Client: The target is a beta/gamma crystallin, or possibly one domain of it: MLRQIGLTWAAALLATMPLAAQDIMDGAAFDAHVTGRTITFRTDTTDVYGVERYMPGRRVMWSSVEGICQYGVWFESKGDICFRYDHDPEHKCWTIYDEPGGIRGVYTTSPPYTVIYEVPDADTPLICNDLSS

The starting binder is an antibody Fv: VH: DVQLQESGPSLVKPSQTLSLTCSVTGDSISSGVWSWIRKFPGNRLEYMGYVSSFLGIFYNPSLKSRISITRDTSKNQYYLDLNSVTTEDTATYYCANSTDGYWGQGTLVTVSA VL: DIVLTQSPATLSVTPGNSVSLSCRASQSVIRYLHWYQQKSHESPRLLIKASSERASGIPSRFSGSGSGTDFTLSINSVETEDFGMYFCQQALGNLLTFGGGTKLEIK

Structure prediction before any mutation:
Amino acid sequence: MLRQIGLTWAAALLATMPLAAQDIMDGAAFDAHVTGRTITFRTDTTDVYGVERYMPGRRVMWSSVEGICQYGVWFESKGDICFRYDHDPEHKCWTIYDEPGGIRGVYTTSPPYTVIYEVPDADTPLICNDLSS
Amino acid sequence: DVQLQESGPSLVKPSQTLSLTCSVTGDSISSGVWSWIRKFPGNRLEYMGYVSSFLGIFYNPSLKSRISITRDTSKNQYYLDLNSVTTEDTATYYCANSTDGYWGQGTLVTVSA
Amino acid sequence: DIVLTQSPATLSVTPGNSVSLSCRASQSVIRYLHWYQQKSHESPRLLIKASSERASGIPSRFSGSGSGTDFTLSINSVETEDFGMYFCQQALGNLLTFGGGTKLEIK
């Protein structure tokens, strides 16, 4: 008969920083947060991952660092915020989390499930260098 | 059906550049996420990076000064260049489609003087 | 880097019995953990996507569960073609990492 001698819950004291879901934004909350804004997004490794302009009618314009602009719309689907860019049949879906420093998005369409973060107070302009035609 | 096939040298000398090609059939590389992964002796897997049209390009920070991943959509091929190799770069190299989880058969590259 | 620890390293089983394989992440990966099978001289084969979604063509005897840091692959009624290596892979963010593997072998 083994007695439990002084062994309590061996909770890991080395707490990892959880990426746990907090307040997931629905379409109404996302609309209220983004419409009329131009938002810079970063990743863990890239300070300017991309810039998105959010226009009335759930219309968007996305530009990566290379300055190629993609136009489209966003919509809510299955708890995600999904984007359909013109001439691309694949929807780009993100779970959007409301966080103190701005929104955080986790790409859900396919792996890798890239994590992007709103950059507060960014002045990065939306640049479309593909206007040569 | 999507198929991926690695090609390139099986033997590379130290300090040289390892160059591999992934040829893709059954899908276009102009969309999706196209990765390189290597398996060391002893079965340890290391994700090297990817190229994609939507998510951009990513390199494993442990390799970032030595690695380049590029693509040629007209040939439906993408490429790995790994500079300044050492014997520690000996591994089986796989190309992989991250969207659907398809991998090539792998190609063993030995780095030896 | 997110470290994935798989246990046990080797699992011996008689065909027909059921087994569970464990993968533990050093920090939460939400649900974004995949399971792969790799048999000798073959490419890895995706079994389970995002913790619990079976990949196309994968038999129903394979199932996955878990979220956060603790994940399980279950194989009900192991068949002889199931012996080989099993890897977990986390896919949260851009730097994907792999577990060390569990070898499933005949008892």

Where do they meet?

Consultant: Structures and binding effects here are all a model's predictions, with no assay behind them. Numbering runs sequentially along each chain. HC and LC mark the binder's heavy and light chains, and unmarked residues are the target's.

HC Phe54, in CDR-H2, rests against strand residues Tyr85, Lys92, Trp94 and Tyr107. CDR-H3 and the light chain meet the stretch from Ser110 to Val115, mostly loop.

Client: Should I expect leucine in place of HC Phe54, with isoleucine in place of LC Leu92, to leave binding intact?

Consultant: No, predicted binding is far worse. The parent sequence has HC Phe54 in that largely aromatic patch and LC Leu92, in CDR-L3, against Val115. The variant has no reliable placement, and either mutation could be responsible.

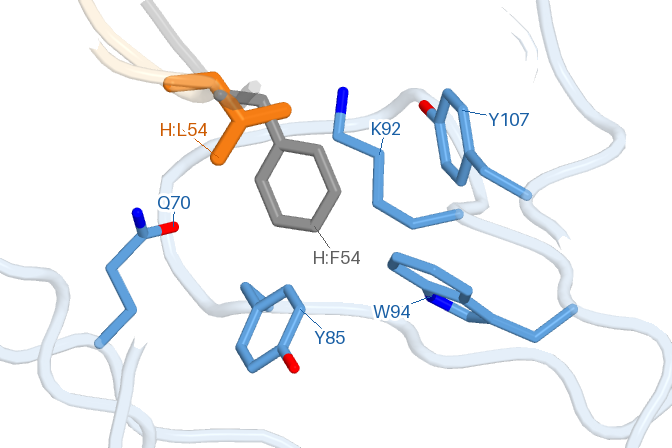
Leucine in place of HC Phe54 near Tyr85, Trp94 and Tyr107, with the old side chain gray, the new one orange and target residues blue. Throughout, dashed lines are the polar contacts of just the one model drawn; a bond that most other predictions lack is treated as absent in the text.

Client: Is weaker binding predicted with serine in place of LC Gly93?

Consultant: Yes, much weaker binding is predicted. This CDR-L3 glycine forms a backbone-to-backbone hydrogen bond with Tyr113, and with serine the model cannot settle on a complex. The close approach may need glycine's small size or backbone freedom.

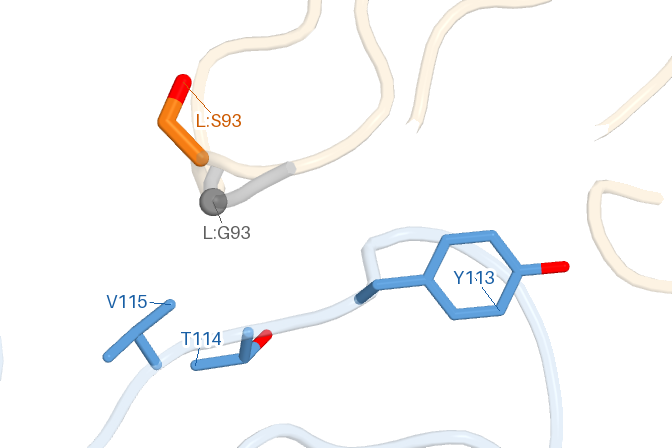
Serine in place of LC Gly93, with Tyr113, Thr114 and Val115.

Client: Sort methionine in place of HC Phe54 by its predicted effect: stronger binder, weaker binder or no change.

Consultant: A far weaker binder, by prediction. No dependable pose replaces the packing on Tyr85, Lys92, Trp94 and Tyr107. Methionine is hydrophobic but, like leucine, lacks a flat ring, which this patch probably favors.

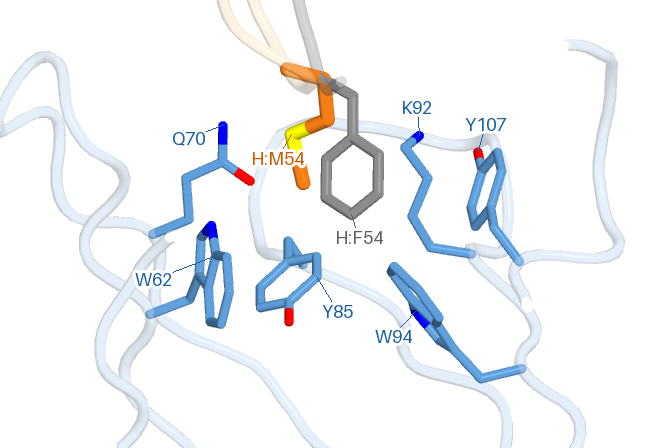
Methionine in place of HC Phe54, with Tyr85, Lys92, Trp94 and Tyr107.

Client: In the model, does phenylalanine in place of LC Tyr32, with valine in place of LC Ala91, tighten or loosen the complex?

Consultant: It loosens the modelled complex. LC residue 32, in CDR-L1, keeps Tyr113 but loses Val106. In CDR-L3, valine retains alanine's packing and backbone hydrogen bond with Tyr113, so its bulk adds no new partner. Neither mutation can be blamed alone.

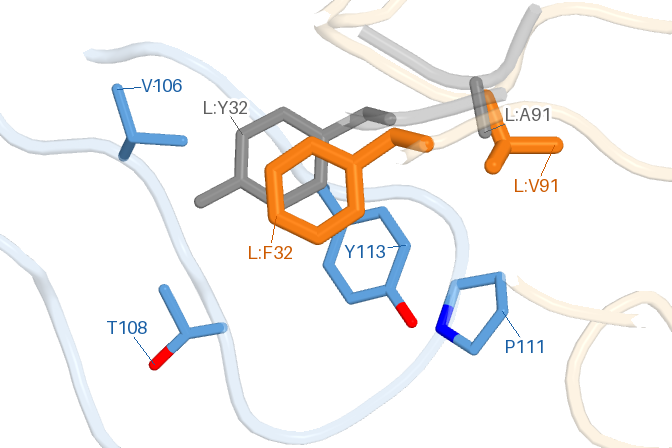
Phenylalanine in place of LC Tyr32 and valine in place of LC Ala91, with Val106, Pro111 and Tyr113.

Client: For my report, what is the expected effect of glycine in place of HC Leu55?

Consultant: It is expected to enhance binding, and this variant becomes the parent sequence. The CDR-H2 leucine packs on Tyr107 and Pro112, its backbone bonding to Tyr49. With glycine the binder shifts, and that backbone bonds to Ser64 instead.

New hydrogen bonds join HC Tyr50 to Thr114, HC Ser52 to Tyr49, and the HC Phe54 backbone to Trp62. The light chain gives up its Val106 contact and the bonds from LC Ala91 to Tyr113 and LC Asn94 to Thr114. Removing the side chain seems to let CDR-H2 seat more favorably.

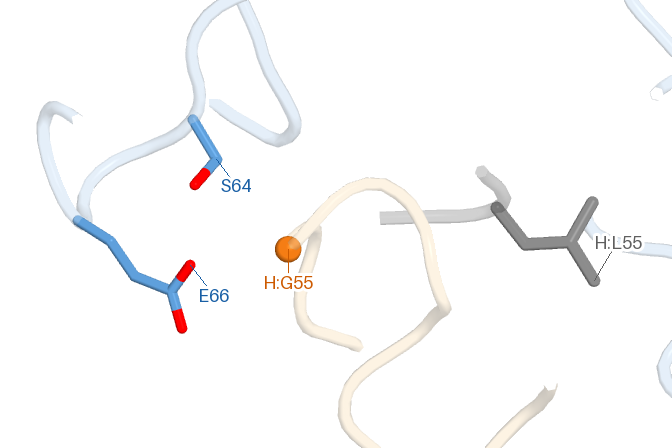
Glycine in place of HC Leu55, with Ser64 and Glu66, the old binder laid onto the new pose.

Client: How does lysine in place of HC Ser52 alter recognition?

Consultant: Predicted recognition worsens sharply. The small CDR-H2 serine hydrogen-bonds to Tyr49, while lysine yields no trustworthy complex. A long, charged side chain probably cannot fit there.

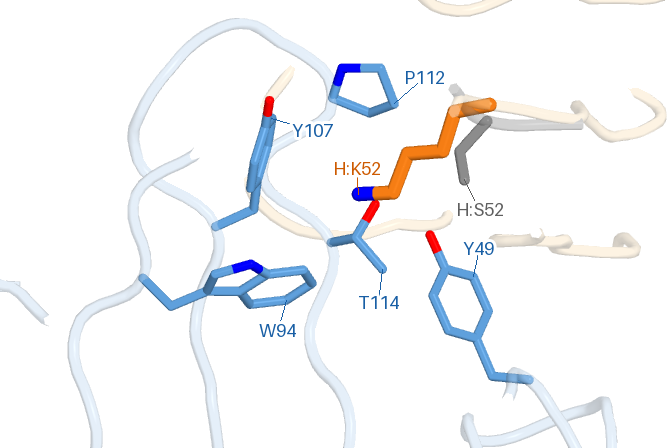
Lysine in place of HC Ser52, laid onto the earlier pose, with Tyr49, Trp94 and Tyr107.

Client: Should I expect glutamine in place of LC Asn94 to change binding?

Consultant: Yes, for the worse in the model. The CDR-L3 asparagine lies against Thr114 and Val115 and bonds to the Val115 backbone. The longer glutamine bonds to Thr43 and Thr45 instead, and the pose moves. LC Ala91 regains its Tyr113 bond, but HC Tyr50 and HC Ser52 lose their hydrogen bonds and HC Phe54 leaves Tyr107, apparently a poor trade.

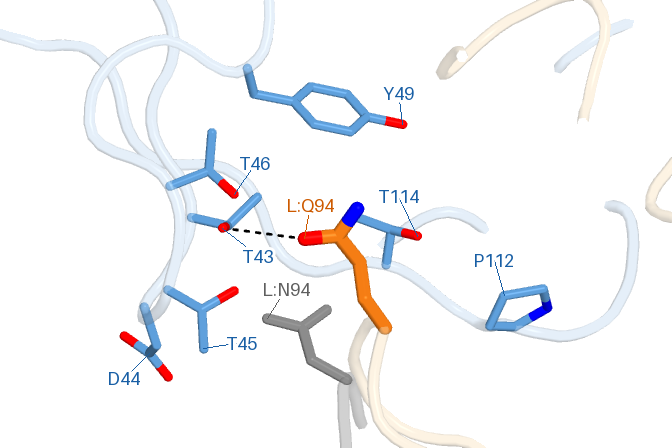
Glutamine in place of LC Asn94, with Thr43, Thr45 and Thr114.

Client: Is weaker binding expected with proline in place of HC Ile57?

Consultant: Yes, far weaker binding is expected. This CDR-H2 isoleucine touches Thr46 and bonds to it through the backbone, whereas the variant's placement is uncertain. Proline has no amide hydrogen and restricts the backbone, and either could disrupt that pairing.

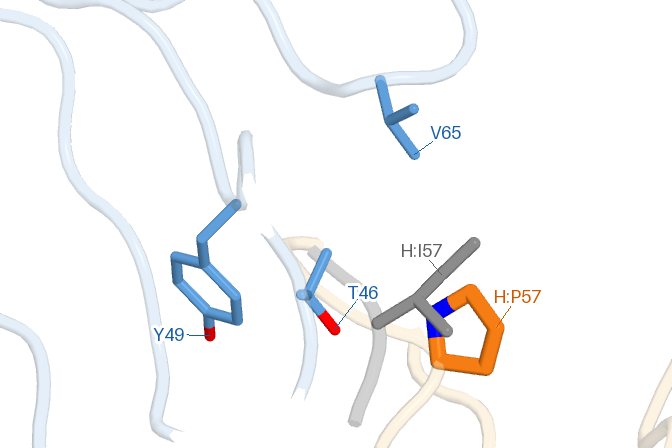
Proline in place of HC Ile57, with Thr46, Tyr49 and Val65.

Client: Which bin takes phenylalanine in place of both HC Ile57 and LC Leu96: predicted stronger, weaker or unchanged?

Consultant: Predicted to be much weaker, with no convincing pose. The rings replace aliphatic side chains that sit against Thr46 and, from CDR-L3, Pro112. Crowding is plausible at either position.

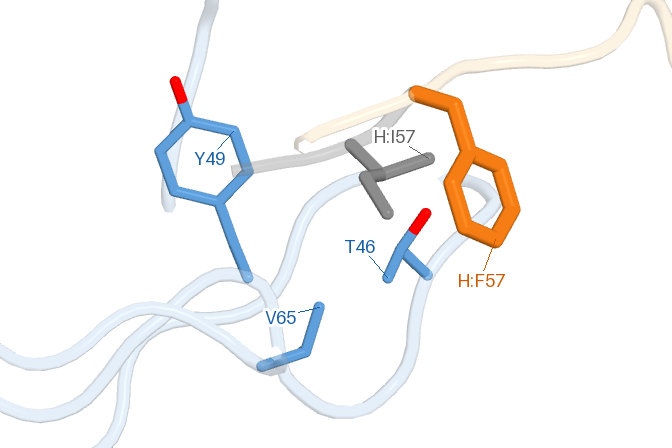
Phenylalanine in place of HC Ile57, with Thr46, Tyr49 and Val65.

Client: Does aspartate in place of HC Tyr50, with tyrosine in place of HC Val51, tighten or loosen the modelled complex?

Consultant: It loosens the modelled complex greatly. In CDR-H2, HC Tyr50 packs on Pro112 and Thr114 and bonds to the latter, while aspartate makes no lasting contact. HC residue 51 only grazes Glu66 either way. Despite gains elsewhere, the loop also loses contacts with Tyr49, Ser64 and Tyr107. I suspect the missing ring, though the mutations are not separated.

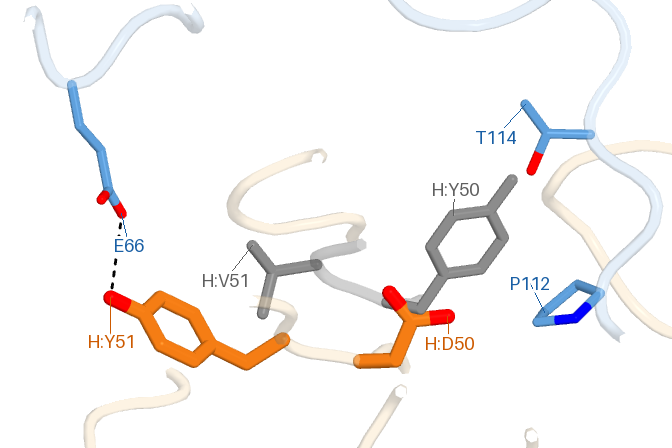
Aspartate in place of HC Tyr50 and tyrosine in place of HC Val51, with Glu66, Pro112 and Thr114.

Client: Briefly, what is the expected effect of threonine in place of HC Ser30, with phenylalanine in place of LC Tyr32?

Consultant: They are expected to enhance binding, and both enter the parent sequence. HC residue 30, in CDR-H1, has no stable target contact before or after. LC residue 32 still packs on Tyr113, and the HC Gly55 bond to Ser64 disappears. The contacts do not explain the gain, and neither mutation can take sole credit.

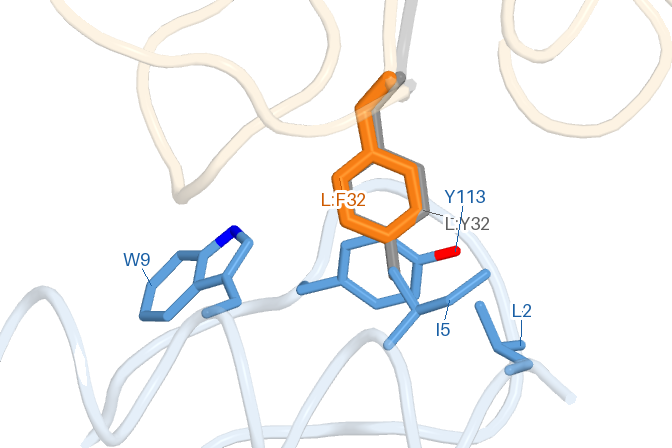
Phenylalanine in place of LC Tyr32, with Tyr113, Leu2, Ile5 and Trp9.

Client: How does methionine in place of LC Ala91 alter recognition?

Consultant: Predicted recognition improves greatly, making this the parent sequence. Alanine only brushes Pro111, Pro112 and Tyr113. Methionine packs against both prolines and restores the backbone bond with Tyr113, while HC Thr99 gains a bond to the Pro111 backbone.

A long, flexible, nonpolar side chain seems to suit the proline rings. That apparently outweighs HC Tyr50 losing Pro112 and its Thr114 hydrogen bond, and HC Phe54 losing Tyr85.

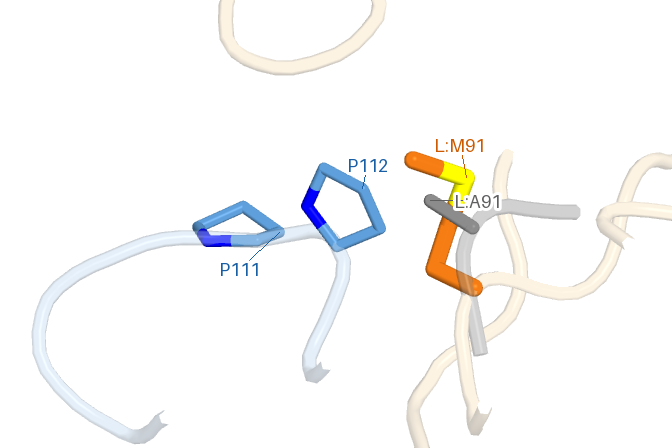
Methionine in place of LC Ala91, with Pro111 and Pro112.

Client: Should I expect leucine in place of HC Gly55 to leave binding intact?

Consultant: No, predicted binding falls steeply. Glycine skims Ser64, Val65 and Glu66. Leucine resumes its original contacts with Tyr49, Tyr107 and Pro112, but the binder shifts. HC Ser52 and HC Phe54 lose their bonds to Tyr49 and Trp62, and HC Tyr50 leaves Thr114. Leucine's own packing seems to cost its neighbors their better positions.

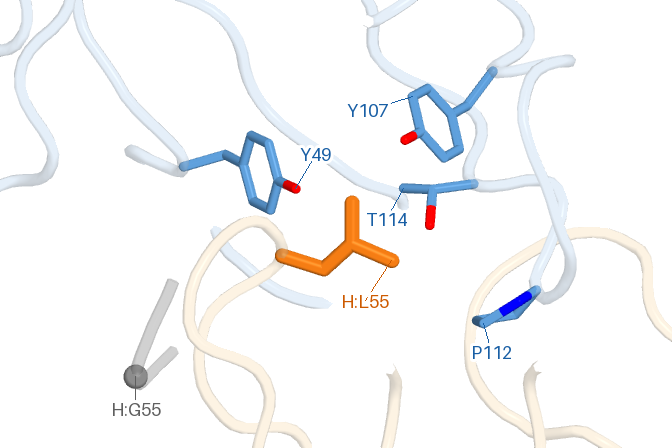
Leucine in place of HC Gly55, with Tyr49, Tyr107 and Pro112, the old binder laid onto the new pose.

Client: Is weaker binding predicted with aspartate in place of LC Gly93?

Consultant: Yes, considerably weaker binding is predicted. Aspartate loses glycine's backbone bond with Tyr113 and hardly reaches Pro112. LC Met91 also loses its Tyr113 bond and its Pro112 packing. As with serine, a side chain here probably disturbs the fit of CDR-L3.

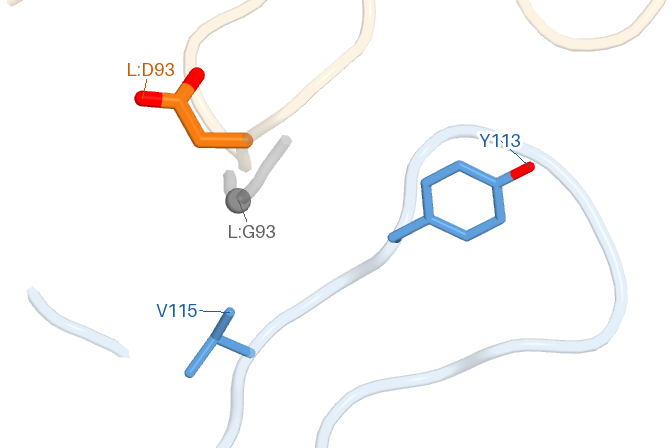
Aspartate in place of LC Gly93, with Tyr113 and Val115.

Client: Sort isoleucine in place of LC Met91 by its predicted effect: stronger, weaker or no change.

Consultant: A weaker binder, by prediction. Isoleucine keeps Pro111 but loses Pro112 and the Tyr113 backbone bond. Like valine earlier, it is shorter than methionine and branches near the backbone, so reach and shape probably matter beyond hydrophobicity.

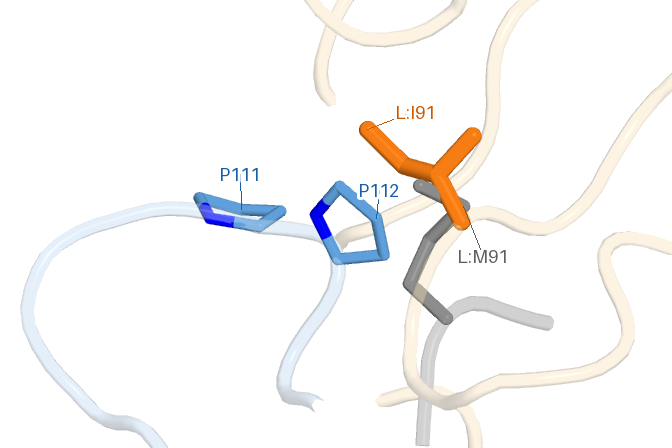
Isoleucine in place of LC Met91, with Pro111 and Pro112.

Client: In the model, does leucine in place of HC Tyr50 tighten or loosen the complex?

Consultant: It loosens the modelled complex severely, leaving no well-defined pose. In the parent sequence, the tyrosine packs on Thr114 without a hydrogen bond. Together with the aspartate variant, this suggests the ring itself matters.

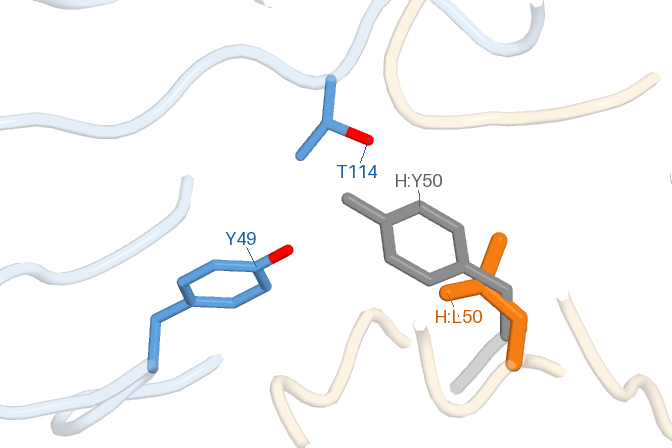
Leucine in place of HC Tyr50, with Tyr49 and Thr114.

Client: What effect should I report for glycine in place of HC Ser98, with methionine in place of LC Gly93?

Consultant: They are expected to diminish binding greatly. In the parent sequence, HC Ser98 in CDR-H3 touches Pro112 and LC Gly93 pairs with Tyr113, but the variant cannot be placed with confidence. Methionine fits the pattern of the other LC Gly93 replacements, although the HC mutation may contribute.

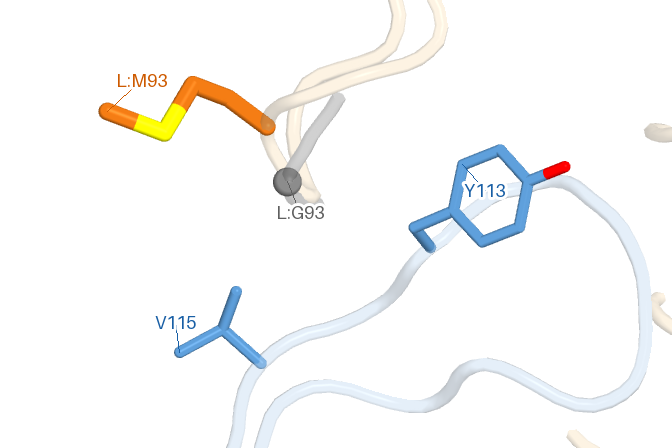
Methionine in place of LC Gly93, laid onto the earlier pose, with Tyr113 and Val115.

Client: Which design is best overall?

Consultant: The one with threonine in place of HC Ser30, glycine in place of HC Leu55, phenylalanine in place of LC Tyr32 and methionine in place of LC Ala91. Its interface is confidently modelled, and it is predicted to bind far better than the start.

Its sequence is: VH: DVQLQESGPSLVKPSQTLSLTCSVTGDSITSGVWSWIRKFPGNRLEYMGYVSSFGGIFYNPSLKSRISITRDTSKNQYYLDLNSVTTEDTATYYCANSTDGYWGQGTLVTVSA VL: DIVLTQSPATLSVTPGNSVSLSCRASQSVIRFLHWYQQKSHESPRLLIKASSERASGIPSRFSGSGSGTDFTLSINSVETEDFGMYFCQQMLGNLLTFGGGTKLEIK

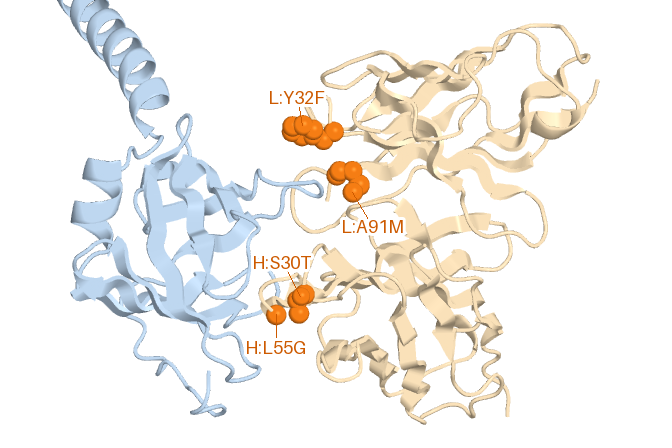
The whole final complex, with the target pale blue, the binder pale orange and side chains that differ from the start as orange spheres.

Client: What does this target want from a binder?

Consultant: Along Pro111 to Val115, the predictions favor a long, unbranched, nonpolar side chain at LC 91 and glycine at LC 93, both pairing with the Tyr113 backbone. Asparagine at LC 94 holds Val115, and aromatic rings at LC 32 and HC 50 meet Tyr113 and Thr114.

In CDR-H2, they favor phenylalanine at HC 54 against Trp62, Lys92, Trp94 and Tyr107, glycine at HC 55, a small hydrogen-bonding residue at HC 52 for Tyr49, and isoleucine at HC 57 beside Thr46. HC Arg71 also forms a salt bridge with Glu66, though no variant tests it.

They disfavor losing the rings at HC 50 or 54, adding a side chain at LC 93, leucine at HC 55, lysine at HC 52, proline at HC 57, lengthening LC 94, and branching near the backbone at LC 91.